# Swaps along a helical minibinder for a DUF4404 protein

The starting design is a 69-residue minibinder that lays two helices against a largely helical target, a DUF4404 domain-containing protein from Chlorobiaceae. All structures here are models, and the effects on binding are predicted from them rather than measured.

Target sequence: MEKQRLRELLKQLHQELEQTNTVDESTGEVLADLKEDINRLVQEETTIEDEQEGLTERLNDAVGHFEEDHPKLSMVMQHVLDSLARMGF

Starting binder: SPLERRLSRLLDDLESAIQQLASARKEFERAQGGDPEGERRAQRKIRMALLKIAITLAMIGITLAAMNQ

Folding the sequences together gives this model.
């Protein structure tokens, strides 16, 4: 049941990402990376675990971009990423 | 189970973030061509929604991996 809900949300997310335009290049790169990961998950039925390294890298890119604009918020997000890495993700 | 409850809450967060992205996209479209400040505000909302989506997806992936252990 929860996995079916996730598949439905990923399809909805893919549709919204395809309709979203962006104004800066770093946000556009995050958007493009998310589109690629979502599309791979939907079409190849690849497990989320196989895609974790790519998603973590994209989160690191997003944190770096936010650090330029929101240094305190970026610190909180970096702590989340560090916690993920310590848990072996 | 605790992991299933955590996953359910994360799916709620993902759904909310997707709706935030959709709302910000429509706001951006309404502002184009005549409201430069509204356009910039909507762009910031789009960026924030995308980051929330990315973080939530990472947490979902970790939770699913933990459930497979």
């Amino acid at each position: 049941m929860e996995k079916q809900r996730l598949r439905e949300l990923l399809k909805q997310l893919h549709q919204e990402l395809e309709q979203t335009n962006t104004v800066d290049e770093s946000t556009g790169e995050v958007l493009a990376d998310l589109k690629e990961d979502i599309n791979r998950l939907v079409q190849e039925e690849t497990t989320i675990e196989d895609e974790q390294e790519g998603l973590t890298e994209r989160l690191n890119d997003a944190v770096g971009h936010f650090e330029e604009d929101h240094p305190k918020l970026s610190m909180v997000m970096q702590h989340v990423l560090d916690s993920l890495a310590r848990m072996g993700f | 189970s605790p992991l299933e409850r955590r996953l359910s809450r994360l799916l709620d967060d993902l759904e909310s973030a997707i709706q935030q992205l959709a709302s910000a996209r429509k706001e951006f479209e309404r502002a184009q061509g005549g409201d430069p400040e509204g356009e910039r505000r909507a762009q910031r909302k789009i960026r924030m929604a995308l980051l929330k989506i990315a973080i939530t997806l990472a947490m979902i992936g970790i939770t699913l991996a933990a459930m497979n252990q």

Along the binder's first helix, Leu11, Leu14 and Ile18 cover a strip formed by the target's Leu6, Leu9 and Leu13. Salt bridges flank it, joining binder Asp12 and Glu15 to target Arg5, and binder Arg25 to target Glu16. The second helix lies on a broader hydrophobic surface that includes target Leu31, Leu55, Leu59, Phe66 and Leu73.

Each variant is compared with its parent sequence, the best design up to that point. Swaps are always in the binder.

## Glu15Asp, Ala22Lys and Ala65Val

Binder Glu15 pairs with target Arg5 and rests on Leu9, while binder Ala22 meets target Glu16. On the second helix, Ala65 grazes target Glu49, Gln52 and Phe89.

This variant's affinity is estimated to be close to the parent's, so the starting design stays. The shorter Asp15 keeps target Leu9 but loses the salt bridge, Lys22 remains against target Glu16, and Val65 settles on target Gln52. Either that bridge matters little or the other swaps compensate.

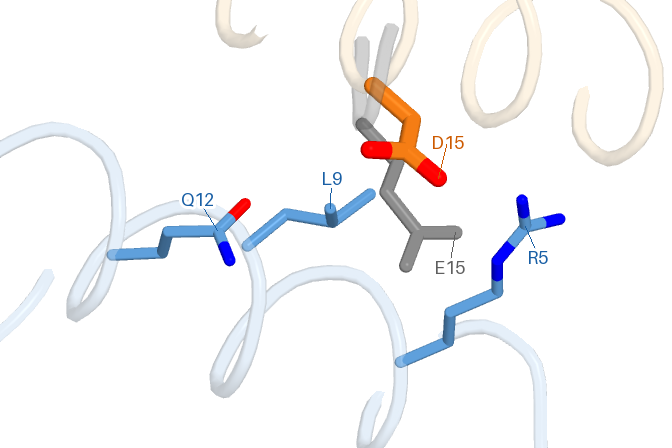
Glu15Asp beside target Arg5, Leu9 and Gln12, with the old side chain gray, the new one orange and target residues blue. Throughout, dashed lines are the polar contacts of just the one model drawn; the description keeps to bonds found in a majority of the models.

## Ile46Leu and Leu51Met

Both sites are on the binder's second helix, where Ile46 skims the target loop at Thr20 and Asn21, and Leu51 leans on target Phe66.

Following these swaps, the target is expected to be bound better than by the parent, and both are carried forward. Leu46 skims the same loop, and Met51 only brushes target Phe66 and Leu73. Binder Arg47 and Ala58 lose their packing against target Phe66 and Leu59, respectively. The contacts do not explain the gain.

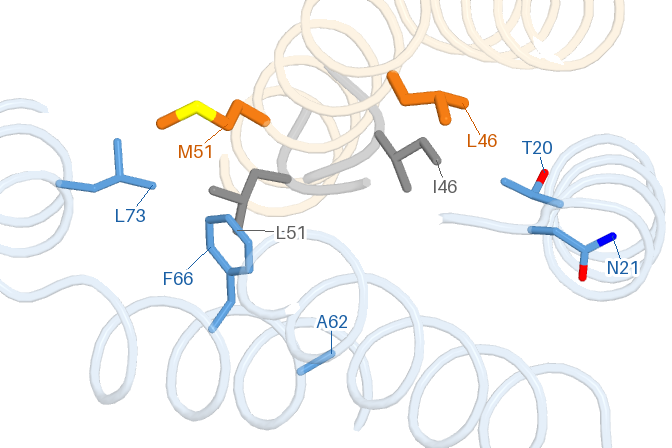
Leu51Met and Ile46Leu with target Thr20, Asn21, Phe66 and Leu73.

## Arg25Gln and Gln43Arg

Binder Arg25 forms a salt bridge with target Glu16, hydrogen-bonds to Gln19 and lies against Thr20. Binder Gln43 hydrogen-bonds to Thr22 in the target loop.

The pair probably impairs binding and is dropped. Gln25 retains only the packing on target Thr20, Arg43 hardly reaches target Val23, and binder Ala22 leaves target Glu16. Losing polar contacts at both sites is a plausible cause.

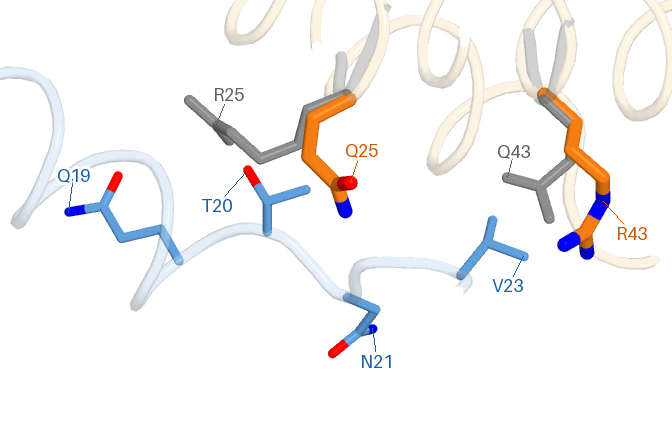
Arg25Gln and Gln43Arg near target Gln19, Thr20 and Val23, with the old binder laid onto the new pose.

## Leu50Tyr and Ile62Leu

On the second helix, Leu50 sits against target Leu31 and Leu34, and Ile62 against target Leu84.

The takeaway here is that predicted binding deteriorates, so the parent stands. Leu62 still meets target Leu84, but Tyr50 keeps only target Leu31, and binder Gln43 loses its hydrogen bond to target Thr22. A bulky, polar-tipped ring may fit this aliphatic patch poorly, though its effect is not isolated.

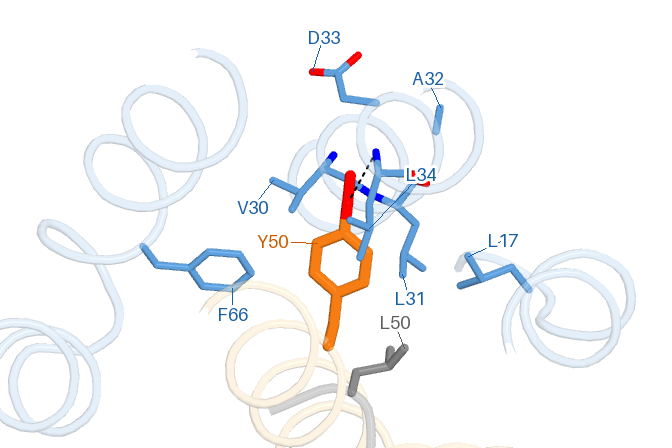
Leu50Tyr among target Leu17, Val30, Leu31, Leu34 and Phe66.

## Arg47Leu and Gly61Thr

In the current parent sequence, Arg47 makes only glancing contact with target Asp24 and Thr27, as Gly61 does with target Leu59 and Asn60.

Taken together, the swaps appear binding-neutral in the model, and neither is kept. Leu47 packs against target Thr27 and Val30, and Thr61 against target Asn60. Binder Leu64 gains target Thr56 while binder Ile55 loses target Met77, so gains and losses may cancel.

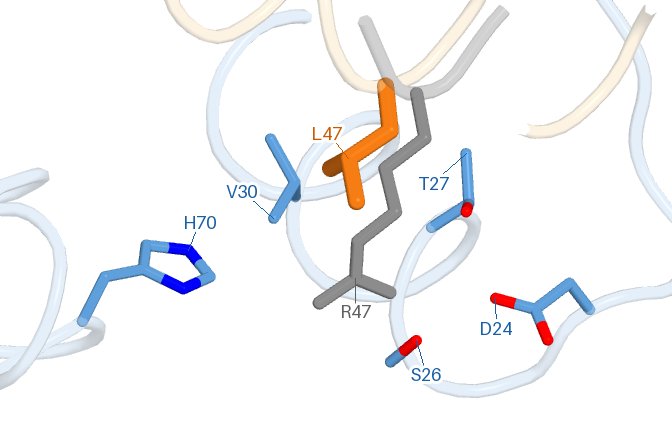
Arg47Leu beside target Asp24, Thr27 and Val30.

## Arg25Asn

This swap alone replaces the first-helix arginine that engages target Glu16, Gln19 and Thr20.

The variant's estimated affinity is about that of the parent, which stays. Asn25 hydrogen-bonds to target Glu16 and Thr20, and binder Leu21 closes onto that glutamate. The salt bridge therefore seems replaceable when a neutral side chain supplies suitable hydrogen bonds.

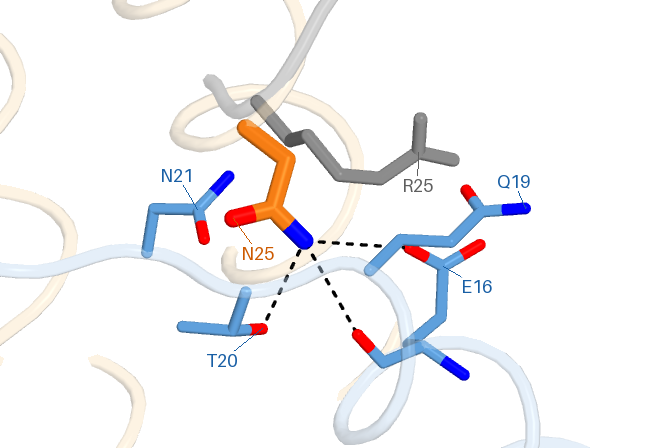
Arg25Asn with target Glu16, Gln19, Thr20 and Asn21.

## Leu14Thr and Ala22Asn

On the first helix, Leu14 lies against target Leu9, and Ala22 against target Glu16.

With these swaps, the target is predicted to be bound less well, and they are set aside. Thr14 still touches target Leu9, Asn22 adds a hydrogen bond to target Glu16, and binder Leu21 packs there too. The contacts show no obvious loss, but threonine is smaller, more polar and less suited to a helix than leucine, which could be the cost.

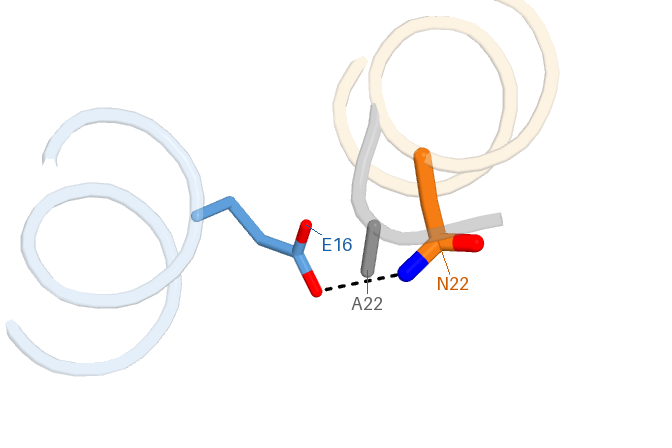
Ala22Asn next to target Glu16.

## Ser8Asp, Phe28Trp and Leu50Arg

Binder Ser8 lightly touches target Glu2 and Arg5, and binder Phe28 grazes target Asn21 and Val23. Binder Leu50 is seated on target Leu31 and Leu34.

This combination probably impairs binding severely, according to the prediction, and is discarded. The binder cannot be placed reliably, so there are no new contacts to read. A charge driven into a leucine patch makes Arg50 the natural suspect, although the other swaps could contribute.

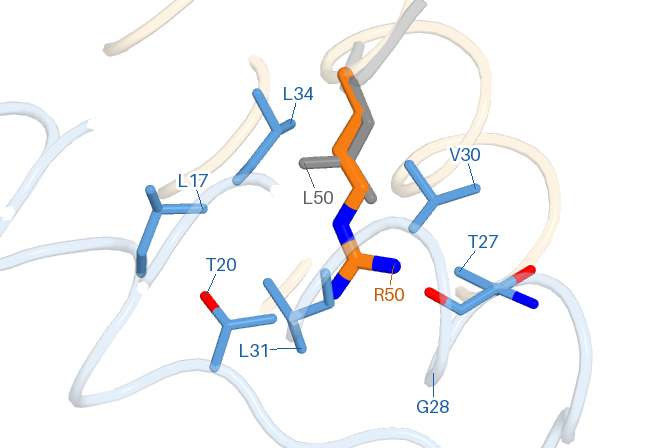
Leu50Arg, with the variant laid onto the earlier design's pose, near target Leu17, Leu31 and Leu34.

## Leu21Phe and Arg47Glu

Binder Leu21 sits loosely among target Leu13, Glu16, Leu17 and Thr20. Binder Arg47 is just within reach of target Asp24 and Thr27.

The upshot is that computed binding weakens, and the parent is retained. Phe21 fits more closely against target Glu16, Leu17 and Thr20, and binder Leu57 gains target Ile38. Glu47 hydrogen-bonds to target Thr27 but brings its negative charge near target Asp24, while binder Gln43 loses its bond to target Thr22. Repulsion at the loop may outweigh the added packing.

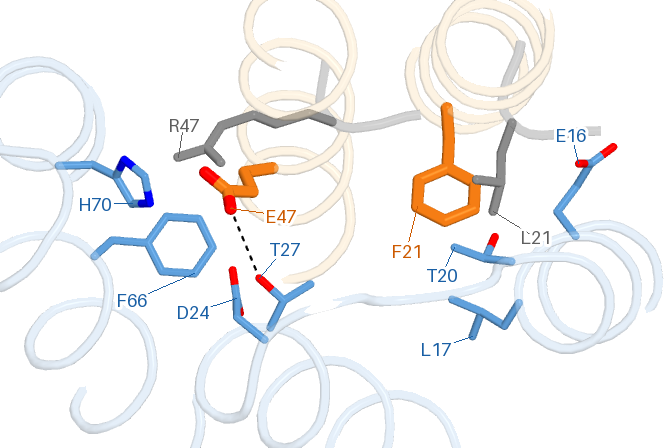
Leu21Phe and Arg47Glu with target Glu16, Leu17, Thr20, Asp24 and Thr27.

## Glu4Met, Leu14Arg and Ala66Ser

Binder Glu4 and Ala66 have no consistent partner on the target, whereas Leu14 rests on target Leu9.

As a set, these swaps appear to disfavor modelled binding strongly, and none is kept. No dependable pose emerges. Arg14 is the likeliest cause, since it alone replaces an interface residue and would point a charge at the target's leucine strip.

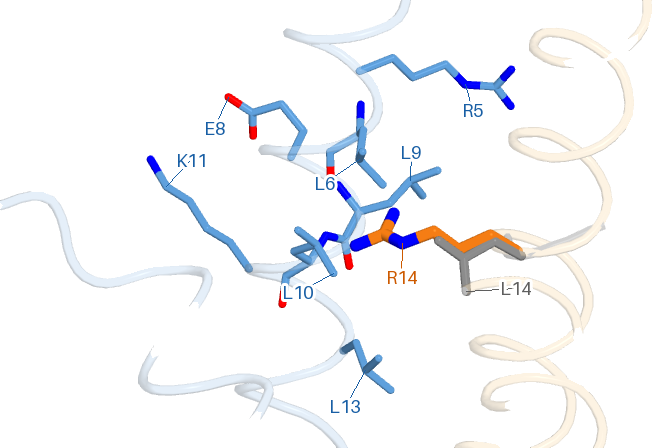
Leu14Arg, with the variant laid onto the earlier design's pose, beside target Leu6, Leu9, Leu10 and Leu13.

## Arg25Lys and Asn68Gly

Binder Arg25 makes its polar contacts with target Glu16 and Gln19. Near the binder's C terminus, Asn68 brushes target Lys3 and Thr56.

Affinity is estimated to be lower than the parent's, so both swaps are left behind. Lys25 lies on target Gln19 without the salt bridge or hydrogen bond, and Gly68 skims target Gln52. Binder Ala22 loses target Glu16, while binder Ile18 gains target Gln12. Positive charge alone seems not to reproduce arginine's contacts, and glycine may also loosen the helix end.

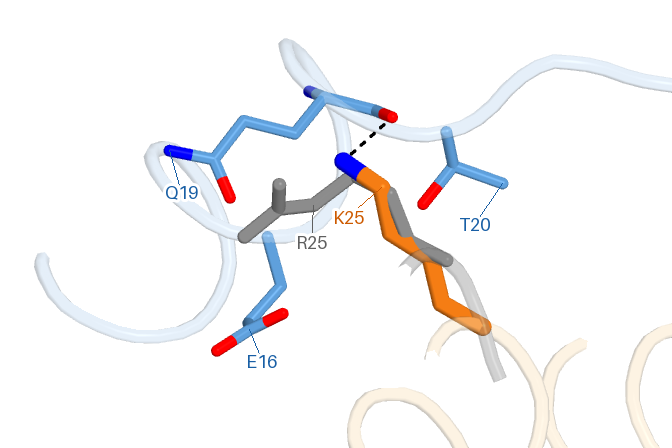
Arg25Lys beside target Glu16, Gln19 and Thr20.

## Glu39Lys, Gln43Glu and Ala54Ile

Along the second helix, Glu39 has no persistent target contact, Gln43 hydrogen-bonds to target Thr22, and Ala54 touches target Phe66.

After these swaps, the target is expected to be bound more tightly, and all three enter the parent sequence. Lys39 remains unengaged. Glu43 keeps the bond to target Thr22 and adds one to the backbone of Val23, while Ile54 reaches target Leu34, Arg58 and Leu59. Binder Leu21, Leu46 and Arg47 gain packing on target Glu16, Thr27 and Phe66, respectively. Better hydrophobic filling and a firmer hold on the loop could both contribute.

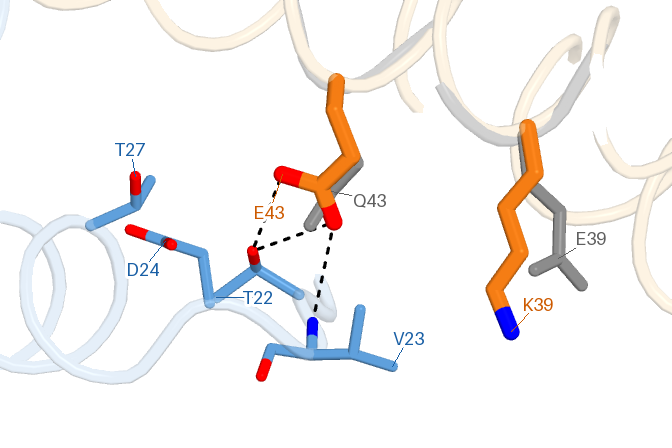
Gln43Glu and Glu39Lys near target Thr22, Val23 and Asp24, with the old binder laid onto the new pose.

## Leu50Ile

In the new parent, Leu50 makes only light contact with target Leu17, Thr27, Leu31 and Leu34.

Leu50Ile probably makes no difference to predicted binding, and leucine stays. Ile50 nestles against target Leu31 and Phe66, and binder Met51 picks up target His70. The site seems to accept either shape of medium-sized aliphatic side chain.

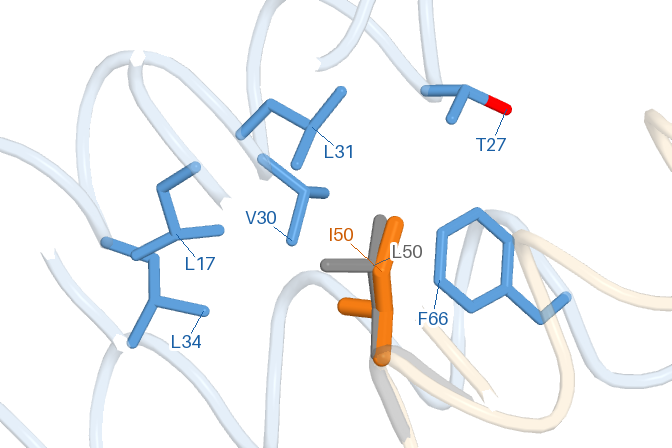
Leu50Ile among target Leu17, Leu31, Leu34 and Phe66.

## Ala58Ile

Binder Ala58, a helical turn beyond Ile54, scarcely reaches target Gln52 and Leu55.

Here's the takeaway for Ala58Ile: predicted binding improves, and the swap is carried forward. Ile58 packs against target Leu55 and Leu59, and binder Met51 gains target Val63. As the only change, this swap earns the credit, most likely by filling hydrophobic space that a methyl group leaves open.

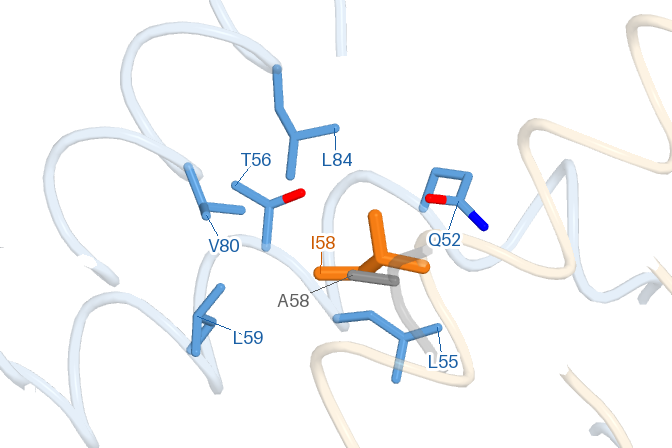
Ala58Ile with target Gln52, Leu55, Leu59 and Leu84.

## Met51Leu

Binder Met51 now lies among target Ala62, Val63, Phe66 and Leu73. This swap restores the starting residue.

Taken on its own, Met51Leu appears neutral for computed binding, and methionine stays. Leu51 loses target Val63 but keeps the other partners, which is apparently enough in this background.

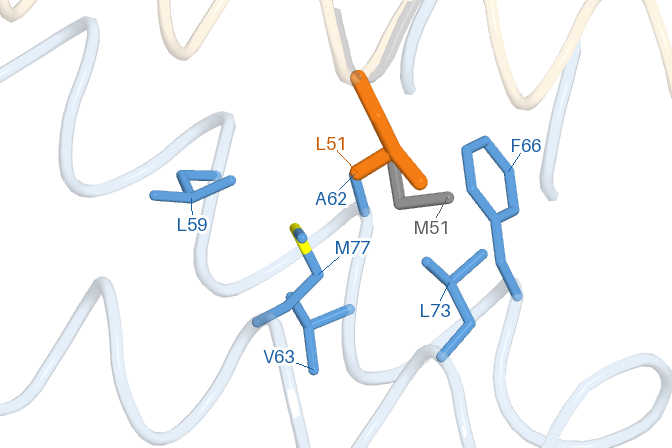
Met51Leu beside target Ala62, Val63, Phe66 and Leu73.

## Leu46Ile and Met51Leu

Here both positions return to their starting residues. Binder Leu46 rests on target Thr20 and Thr27, and binder Met51 on the patch around target Phe66.

This variant's affinity is estimated to be far below the parent's, and it is rejected. Ile46 keeps only target Thr20, and Leu51 only target Phe66 and Leu73. Binder Lys39 gains target Val23, but binder Leu21 leaves target Glu16 and Leu17, and binder Arg47 loses its salt bridge to target Asp69. Since Met51Leu alone looks neutral, the cost points to Ile46, by itself or combined with Leu51. Branching close to the backbone may fit poorly here.

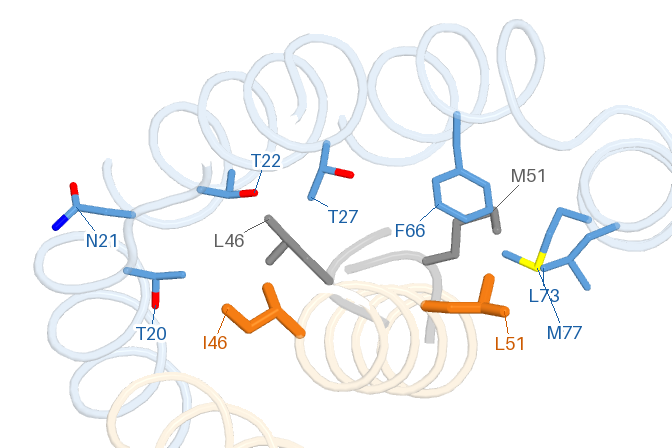
Met51Leu and Leu46Ile with target Thr20, Thr27, Phe66 and Leu73.

## Arg47Trp

In this parent, Arg47 lies along target Thr27 and Phe66 and pairs with target Asp69.

Following Arg47Trp, the target is predicted to be bound less well, so arginine stays. Trp47 hydrogen-bonds to target Thr27 and His65 and spreads over Val30, Ala62 and Phe66. However, the salt bridge is gone, binder Glu43 loses its bond to target Thr22, and binder Leu46 leaves target Thr27. The ring's new contacts apparently fail to repay those losses.

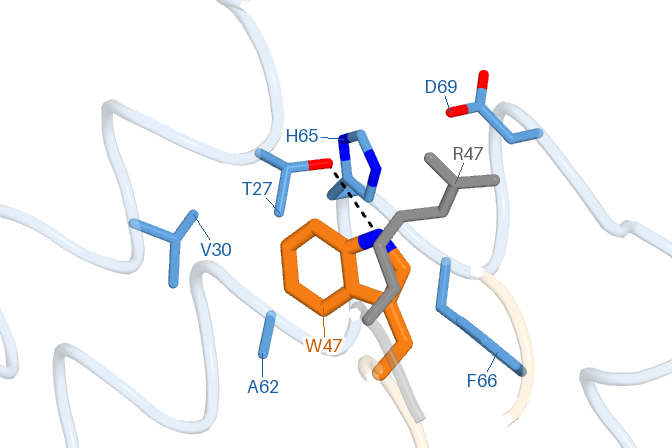
Arg47Trp among target Thr27, His65, Phe66 and Asp69.

## Glu43Arg, Ile54Val and Ile58Gln

Binder Glu43 holds the target loop at Thr22 and Val23. Binder Ile54 meets target Leu34, Arg58 and Leu59, and binder Ile58 meets target Leu55 and Leu59.

These swaps probably impair binding greatly, going by the model, and are not kept. The binder shifts, putting Arg43 against target Asp24, Val54 against target Leu34, Phe66 and Met77, and Gln58 against target Val63. Binder Arg47 loses target Phe66 and Asp69. Giving up both the loop hydrogen bonds and hydrophobic bulk plausibly unseats the helix, though no single swap can be blamed.

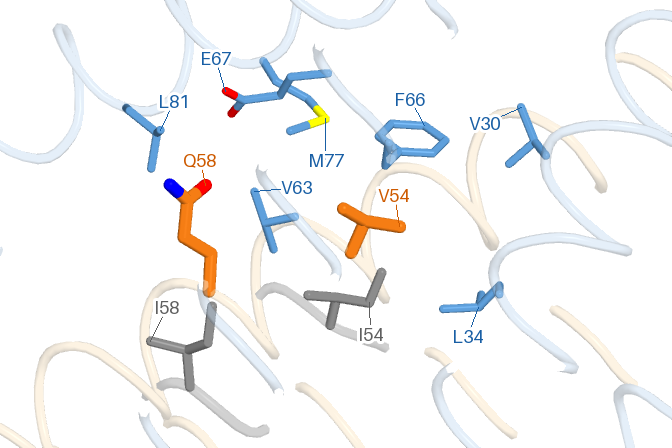
Ile54Val and Ile58Gln with target Leu34, Val63, Phe66 and Met77.

## The final design: Glu39Lys, Gln43Glu, Ile46Leu, Leu51Met, Ala54Ile and Ala58Ile

The best design overall is the parent sequence established by Ala58Ile. It is predicted to bind far better than the start, and its interface is modelled with confidence.

Final binder: SPLERRLSRLLDDLESAIQQLASARKEFERAQGGDPEGKRRAERKLRMALMKIIITLIMIGITLAAMNQ

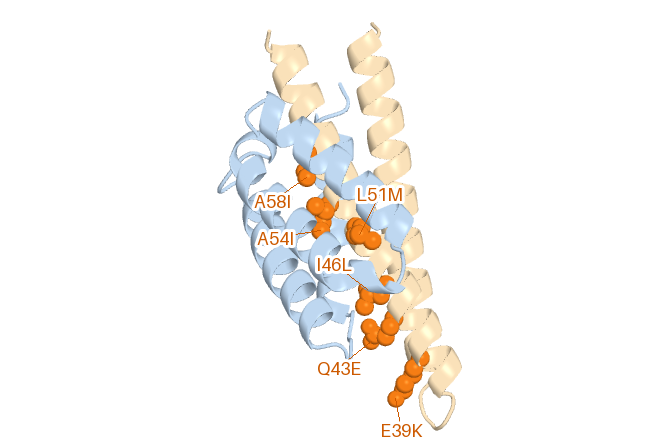
The whole final complex, with the target pale blue, the binder pale orange and side chains that differ from the start as orange spheres.

## What this target wants from a binder

On the first helix, the predictions favor a hydrophobic face, with Leu11, Leu14 and Ile18 covering the leucine strip around target Leu9. Binder position 25 does best with a polar contact to target Glu16, which either arginine or asparagine supplies.

On the second helix, they favor substantial nonpolar side chains: isoleucines at 54 and 58 against target Leu34, Leu55 and Leu59, leucine or isoleucine at 50, and methionine or leucine at 51 beside target Phe66. Near the target's loops, the preferred binder residues are Glu43 for hydrogen bonds to target Thr22 and Val23, Leu46 for packing on target Thr20 and Thr27, and Arg47 for pairing with target Asp69.

The predictions argue against tryptophan at binder position 47. With less certainty, because these swaps come in combinations, they also disfavor arginine at 14, 43 or 50, threonine at 14, glutamine or lysine at 25, isoleucine at 46, glutamate at 47, tyrosine at 50, and less hydrophobic bulk at 54 and 58. Overall, they favor filling open hydrophobic space while preserving the polar contacts around it.